The target was aspartyl-tRNA amidotransferase: MDLKSTLHADLKDAMRHGEETRKSTIRMALSAIKLAEVEKNTQMDEAAYWAIIQKEIKARREAIEDAQKANRPELITQAEQEIKILQNYLPTALSQEELDMMAKDAISEVGATSIREMGQVMKILVSRIQGRATGDQVSQAVRKMLQ

The starting binder was a 66-residue minibinder: MITEEVIEEVDRELDELIEALVRLLVRRGPGLPHRGKQRIVDFFNRIATDVIERLMRRRERQRARQ

Backbone model:
């Protein structure tokens, strides 16, 4: 079952069980996917859906930092619950060693020797990572090797 | 208690509403960055979900009284 179908099935399950935070979080994820699909005017692959979910997690981590500064622990708790729900739709994260090995392999496959070729390397690597690392982590690993 | 019929109806109606809103924002909101459009969609999603679920539960209670 693909990610969108899994999210829809889980949304109906959350509705059945009255799980309000899970329901609202899944609906926001589906809405974020729909917005991206319409803006790009194209259907997306699973790696793009995972990148969208990771962007949603990042936004909530930023909200936690803001809530800590404002001493709003109820906002921290809400955002942490939402992150936990969203993480269920991502595969297990890669270790730094695994990411570096995959980046090295992609660089070699492209024959990249400089940052000029970073776009080609990123295209291959993101599709292989399948949501197991953030875009920032991937780009950092590639930049480190193409200096 | 929500029946399967209500769950399916709410899901369908909300999906249609969210798709219509998203398409409107992309077509008619050229000055809005992606994050702005996403905030509008998130806000609408929360309100529409609450309203539609309350209306559908009220209909279920009315049918049960007959």
């Amino acid at each position: 079952m693909d990610l969108k179908s899994t999210l829809h099935a889980d949304l109906k399950d959350a509705m059945r069980h009255g799980e309000e935070t899970r329901k609202s979080t899944i609906r926001m994820a589906l809405s974020a996917i729909k917005l991206a699909e319409v803006e790009k005017n194209t259907q997306m692959d699973e790696a793009a859906y995972w990148a969208i979910i990771q962007k949603e997690i990042k936004a909530r981590r930023e909200a936690i930092e803001d809530a800590q500064k404002a001493n709003r622990p109820e906002l921290i708790t809400q955002a942490e619950q939402e992150i936990k729900i969203l993480q269920n739709y991502l595969p297990t994260a890669l270790s730094q060693e695994e990411l570096d090995m995959m980046a090295k392999d992609a660089i070699s496959e492209v024959g990249a020797t400089s940052i000029r070729e970073m776009g080609q390397v990123m295209k291959i690597l993101v599709s292989r990572i399948q949501g197991r690392a953030t875009g920032d982590q991937v780009s950092q690993a590639v930049r480190k090797m193409l200096q | 208690m929500i029946t399967e019929e209500v769950i399916e109806e709410v899901d369908r109606e909300l999906d249609e509403l969210i798709e219509a809103l998203v398409r409107l924002l992309v077509r008619r909101g050229p000055g809005l960055p992606h994050r702005g459009k996403q905030r509008i969609v998130d806000f609408f999603n929360r309100i529409a979900t609450d309203v539609i679920e309350r209306l559908m539960r009220r209909r279920e209670r009315q049918r049960a009284r007959q």

The site was largely helical. On the target, Leu11, Met15, Met28, Ala32, Leu35 and Val38 offered nonpolar surface among basic Lys12, Arg16, Lys23, Arg27 and Lys34, polar Ser31, and acidic Glu39 and Glu56. Two binder helices lay against it. All structures and outcomes here were predicted computationally, and none was tested by experiment. Below, residues belong to the binder unless marked as the target's.

The first design combined p.Asp15Asn, p.Ile18Gln and p.Asp42Met. Asp15 had grazed target His8, Ile18 had rested on target Ser31, and Asp42 had met target Met28 near target Glu56. On this prediction, the changes would make binding weaker. Gln18 kept its contact and Met42 reached target Arg27 and Met28, so no culprit was evident.

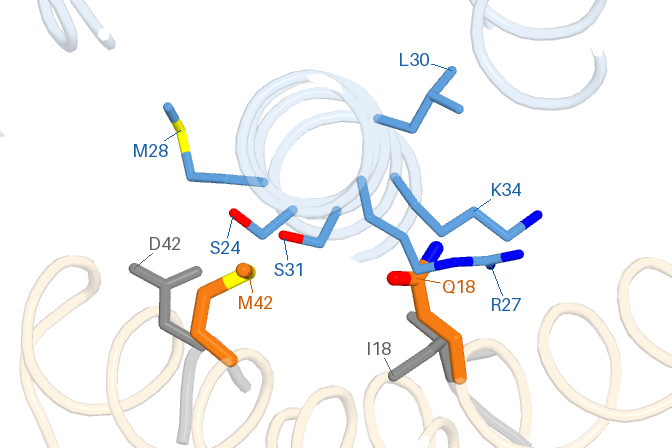
Changes p.Asp42Met and p.Ile18Gln beside target Arg27, Met28 and Ser31, with old side chains gray, new ones orange and target residues blue. Dashes in these pictures mark polar contacts in a single prediction; the description keeps to bonds found in a majority of the models.

The next design paired p.Glu19Pro with p.Glu53Ile, replacing glutamates that had formed salt bridges with target Lys34 and Lys23, respectively. My guess from the modelling was that the pair greatly weakened binding. No reliable placement emerged. Proline may have disrupted the first helix, though its effect was not isolated.

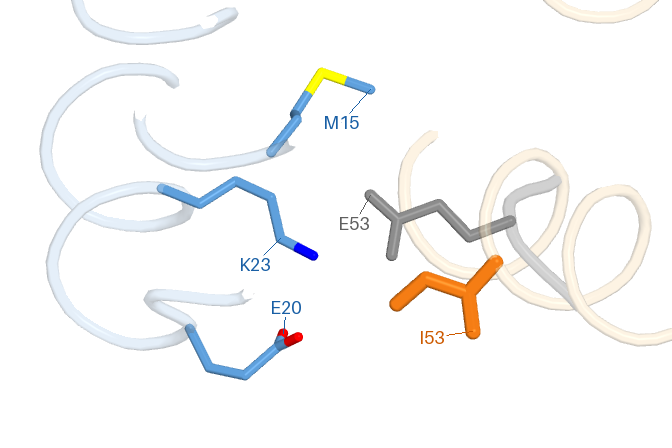
Change p.Glu53Ile, overlaid on the earlier pose, near target Met15, Glu20 and Lys23.

Change p.Asp15Arg replaced the aspartate that had skimmed target His8. The variant was predicted to keep roughly the affinity of the working design, which remained the starting sequence. Arg15 lay against target His8 but close to the like charge of target Lys12, perhaps cancelling any benefit.

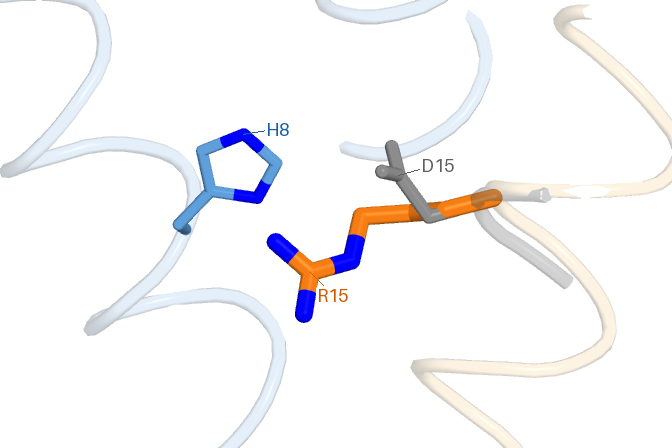
Change p.Asp15Arg beside target His8.

In the second helix, p.Arg35Tyr and p.Val41Met replaced a salt-bridge partner of target Glu62 and a valine brushing target Ser31. As modelled, this variant was likely to bind less avidly than the working design. Tyr35 found no lasting partner and Met41 only grazed the target, so the lost bridge may have gone uncompensated.

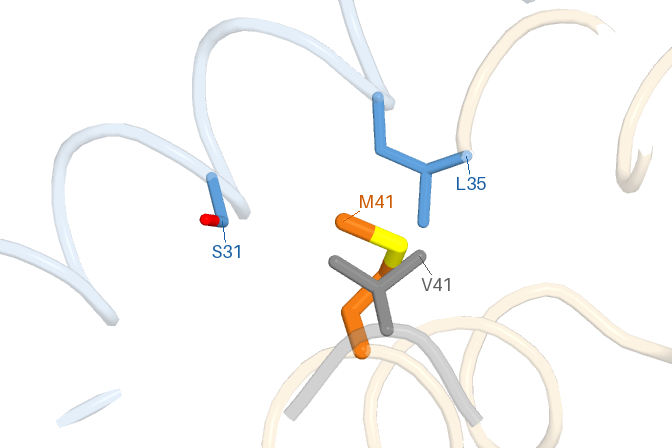
Change p.Val41Met beside target Ser31 and Leu35.

Another design combined p.Asp15Arg, p.Glu19Asp, p.Phe44Met and p.Met56Phe. Asp15 had bordered target His8 and Glu19 had paired with target Lys34, while the other two lacked stable target contacts. With these changes, the modelled binder appeared to bind more tightly, and it became the working design. Arg15 hydrogen-bonded to target His8, Asp19 kept the bridge, and Met44 and Phe56 stayed unengaged. Arginine alone had made little difference, so the other changes probably contributed.

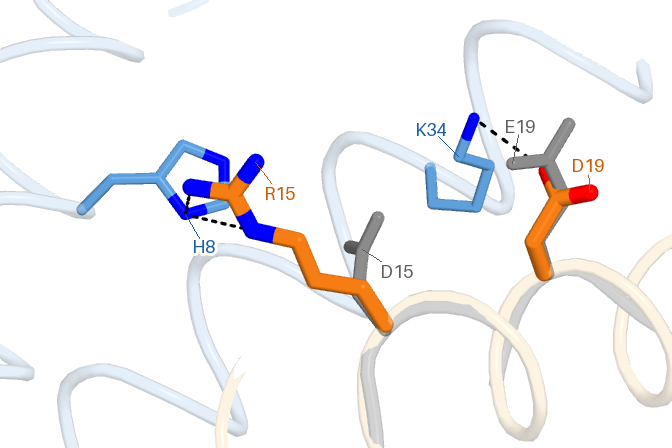
Changes p.Glu19Asp and p.Asp15Arg beside target Lys34 and His8.

Near the start of the first helix, p.Glu4Lys reversed a charge that had paired with target Arg16. The model expected binding to rise, and the change was kept. Lys4 had no steady partner, but the binder shifted. Ile7 left target Lys12, Met15 and Arg16, Gln38 hydrogen-bonded to target Glu56, and Asp42 bridged to target Arg27. Releasing the old bridge plausibly let the second helix settle more favorably.

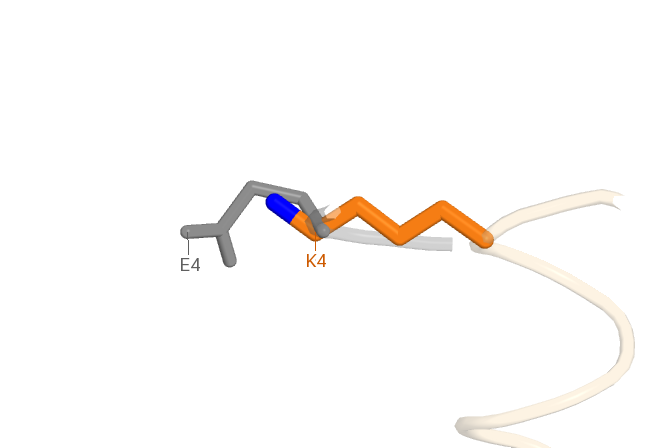
Change p.Glu4Lys, with the old binder overlaid on the new pose and no target residue near enough to draw.

Changes p.Glu8Asp and p.Glu53Ser came together. Glu8 had bridged to target Lys12, while Glu53 had touched target Met15 and paired with target Lys23 near target Glu20. On this prediction, they would make binding stronger, and both were carried forward. Asp8 kept its bridge, Ser53 made only glancing contact, and Asp42 settled against target Ser31. Relief of repulsion from target Glu20 may have helped, but neither change was tested alone.

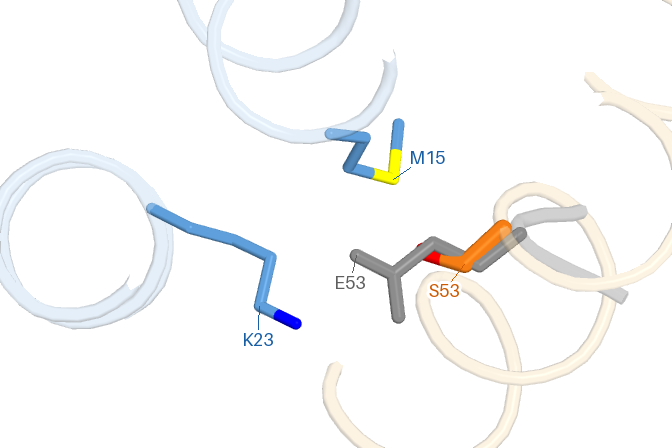
Change p.Glu53Ser beside target Met15 and Lys23.

Change p.Thr49Val swapped a hydroxyl for a methyl group where the second helix met target Leu11, Met15 and Arg27. My reading of the prediction was that it weakened binding sharply, and threonine stayed. The binder could not be placed with confidence, leaving no contacts to explain the result.

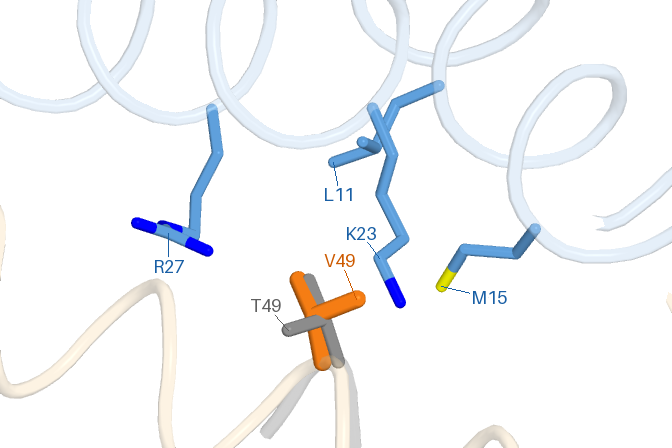
Change p.Thr49Val, overlaid on the earlier pose, among target Leu11, Met15, Lys23 and Arg27.

Changes p.Gly36Glu and p.Ile52Val altered a glycine without a stable target contact and an isoleucine resting on target Met15. The variant was predicted to lose much affinity and was dropped. Val52 still met that methionine and Glu36 found no partner, while Asp11 lost its packing against target Lys12, as did Asp42 against target Ser31. These differences hardly explained so large a fall.

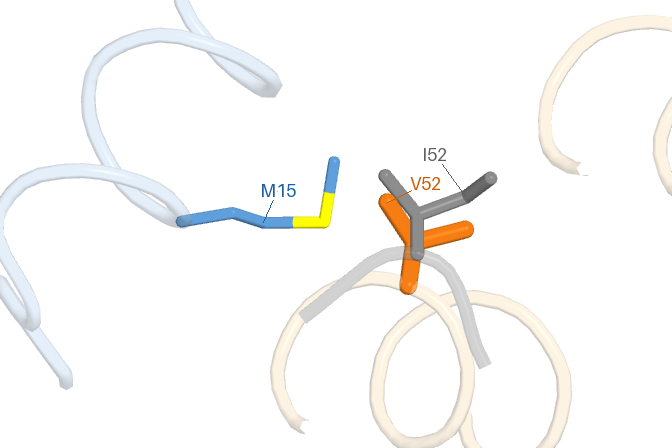
Change p.Ile52Val beside target Met15.

The following design carried p.Asp11Glu, p.Asn45Leu, p.Ser53Val and p.Phe56Trp. Asp11 had bridged to target Lys12, Asn45 had hydrogen-bonded to target Ser31, Ser53 had skimmed target Met15, and Phe56 had come to rest on target Met15 and Arg16. By this computation, it was likely to bind less avidly than the working design. Leu45 lay against target Arg27, Leu30 and Ser31 without the hydrogen bond. Glu11 kept its bridge, and Val53 gained target Met15 as Trp56 lost it. Asp8 and Lys37 lost their bridges, so forfeited polar contacts may have outweighed the new packing.

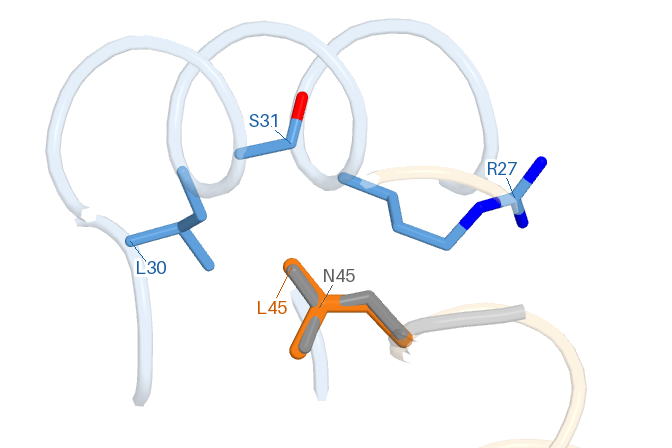
Change p.Asn45Leu beside target Arg27, Leu30 and Ser31.

Along the second helix, p.Gln38Leu and p.Arg46Ser accompanied p.Thr49Val. Gln38 had touched target Ala32 and Glu56, Arg46 had pressed against target Arg27, and Thr49 had met target Leu11, Met15 and Arg27. With all three, the binder appeared in the prediction to bind more tightly and became the working design. Leu38 covered target Met28, Ser31 and Ala32, Ser46 touched target Arg27 without charge repulsion, and Val49 added target Lys23. Since Val49 alone had fared badly, better nonpolar packing at 38, reduced repulsion at 46, or both probably made the difference.

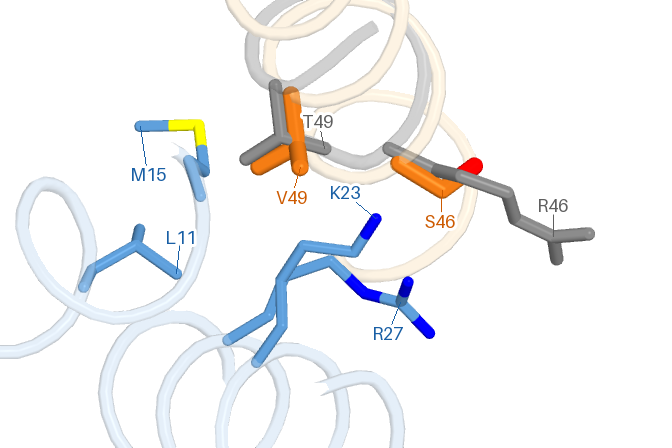
Changes p.Thr49Val and p.Arg46Ser among target Leu11, Met15, Lys23 and Arg27.

Change p.Asp42Asn neutralized a residue that had bridged to target Arg27 and hydrogen-bonded to target Ser31. The model expected binding to hold about level, and aspartate stayed. Asn42 hydrogen-bonded to both partners, suggesting that polar fit mattered more here than charge.

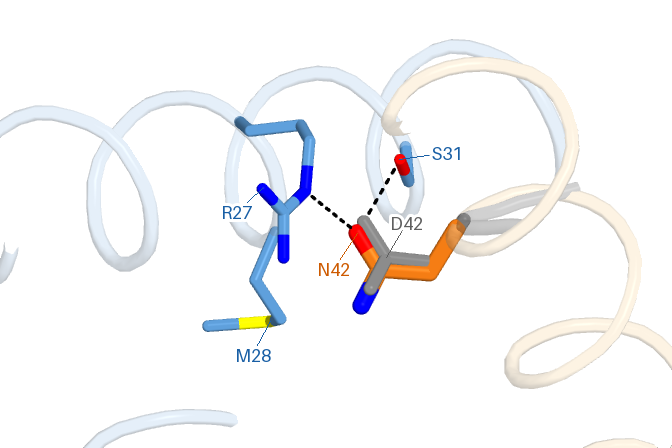
Change p.Asp42Asn beside target Arg27, Met28 and Ser31.

Next came p.Val22Ala, p.Leu38Phe and p.Ser53Thr. Val22 had touched target Lys34 and Val38, Leu38 had covered the patch around target Met28, and Ser53 had made only slight contact. My guess from the model was that these changes greatly weakened binding. Ala22 stayed engaged, but Phe38 and Thr53 held no contacts, and the binder shifted, pulling His34 and Lys37 off target Leu35. The phenyl ring may have fitted poorly.

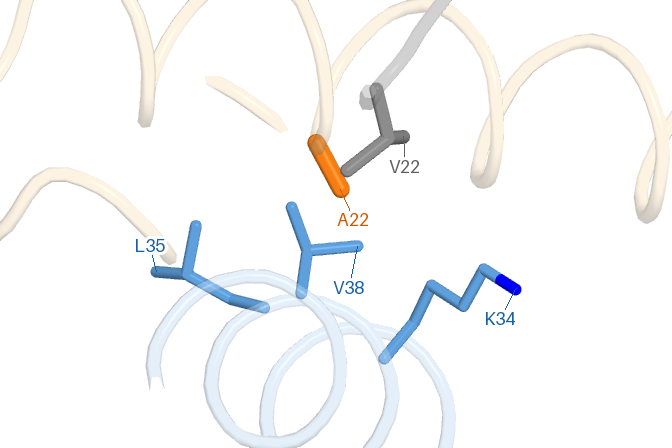
Change p.Val22Ala beside target Lys34, Leu35 and Val38.

Changes p.Leu38Gln and p.Ser53Glu restored starting residues where leucine had covered target Met28, Ser31 and Ala32 and serine had brushed target Met15 and Lys23. The variant was expected to lose a great deal of affinity. In a shifted pose, Gln38 met target Ala32 and Leu35, Glu53 paired with target Lys23 near target Glu20, and Asp42 lost target Arg27 and Ser31. Poorer packing and renewed repulsion could both have contributed.

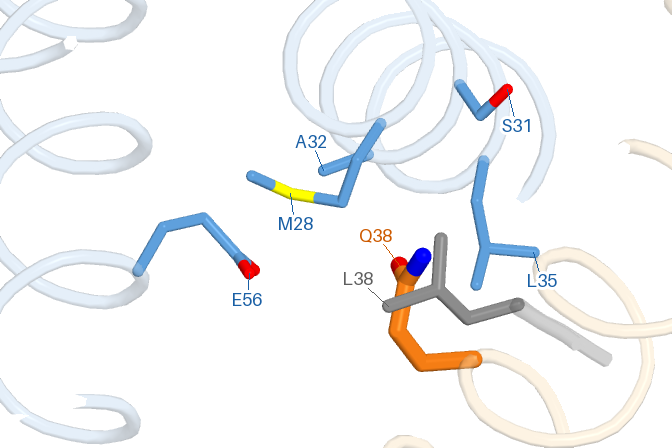
Change p.Leu38Gln among target Met28, Ser31, Ala32, Leu35 and Glu56.

Another design combined p.Lys37Arg, p.Leu38Val and p.Asn45Asp. Lys37 had engaged target Leu35 and Glu39, Leu38 the patch around target Met28, and Asn45 target Arg27 and Ser31. As modelled, it was likely to bind far less avidly than the working design. Arg37 and Asp45 kept those contacts, and Asp45 took over the bridge to target Lys34 from Asp19. The binder's shorter Val38 missed target Met28 and Ser31, a plausible but unisolated cause.

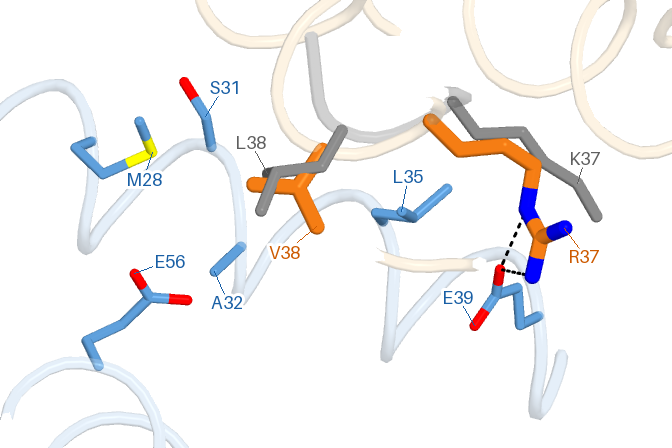
Changes p.Leu38Val and p.Lys37Arg near target Met28, Ala32, Leu35 and Glu39.

Changes p.Asp19Glu, p.Arg23Glu, p.Ile52Arg and p.Phe56Ser spanned both helices. Asp19 had paired with target Lys34, Arg23 had leaned on target Val38 near that lysine, and Ile52 and Phe56 had covered target Met15. The model expected binding to fall steeply. It gave no dependable pose, though removing the nonpolar cover from target Met15 was a possible reason.

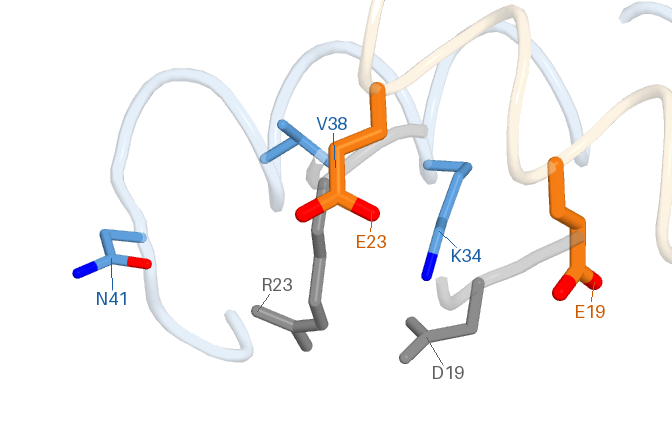
Changes p.Arg23Glu and p.Asp19Glu near target Lys34, Val38 and Asn41.

The best design overall carried p.Glu4Lys, p.Glu8Asp, p.Asp15Arg, p.Glu19Asp, p.Gln38Leu, p.Phe44Met, p.Arg46Ser, p.Thr49Val, p.Glu53Ser and p.Met56Phe. It had a confidently modelled interface and was predicted to bind far better than the start: MITKEVIDEVDRELRELIDALVRLLVRRGPGLPHRGKLRIVDFMNSIAVDVISRLFRRRERQRARQ

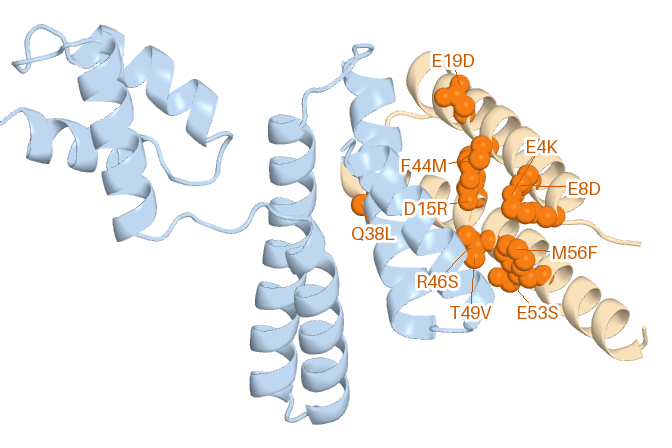
The whole final complex, with the target pale blue, the binder pale orange and side chains that differ from the start as orange spheres.

The predictions favored a second helix with nonpolar contacts flanking a polar center. Leu38 covered target Met28 and Ala32 on one side, while Val49, Ile52 and Phe56 gathered around target Met15 on the other. Between them, aspartate or asparagine at 42, together with Asn45, engaged target Arg27 and Ser31. The favored design also kept acids at 8, 11 and 19 facing target Lys12 and Lys34, Lys37 facing target Glu39, and Val22 and Val26 against target Val38. It had small, neutral serines at 46 and 53, avoiding like charges beside target Arg27 and Glu20.

The predictions disfavored replacing Leu38, putting proline in the first helix, or making 52 and 56 polar, although each lesson came from combined changes. They also cautioned against judging contacts in isolation: giving up the Glu4 salt bridge improved predicted binding, and Val49 was favored only in the company of Leu38 and Ser46.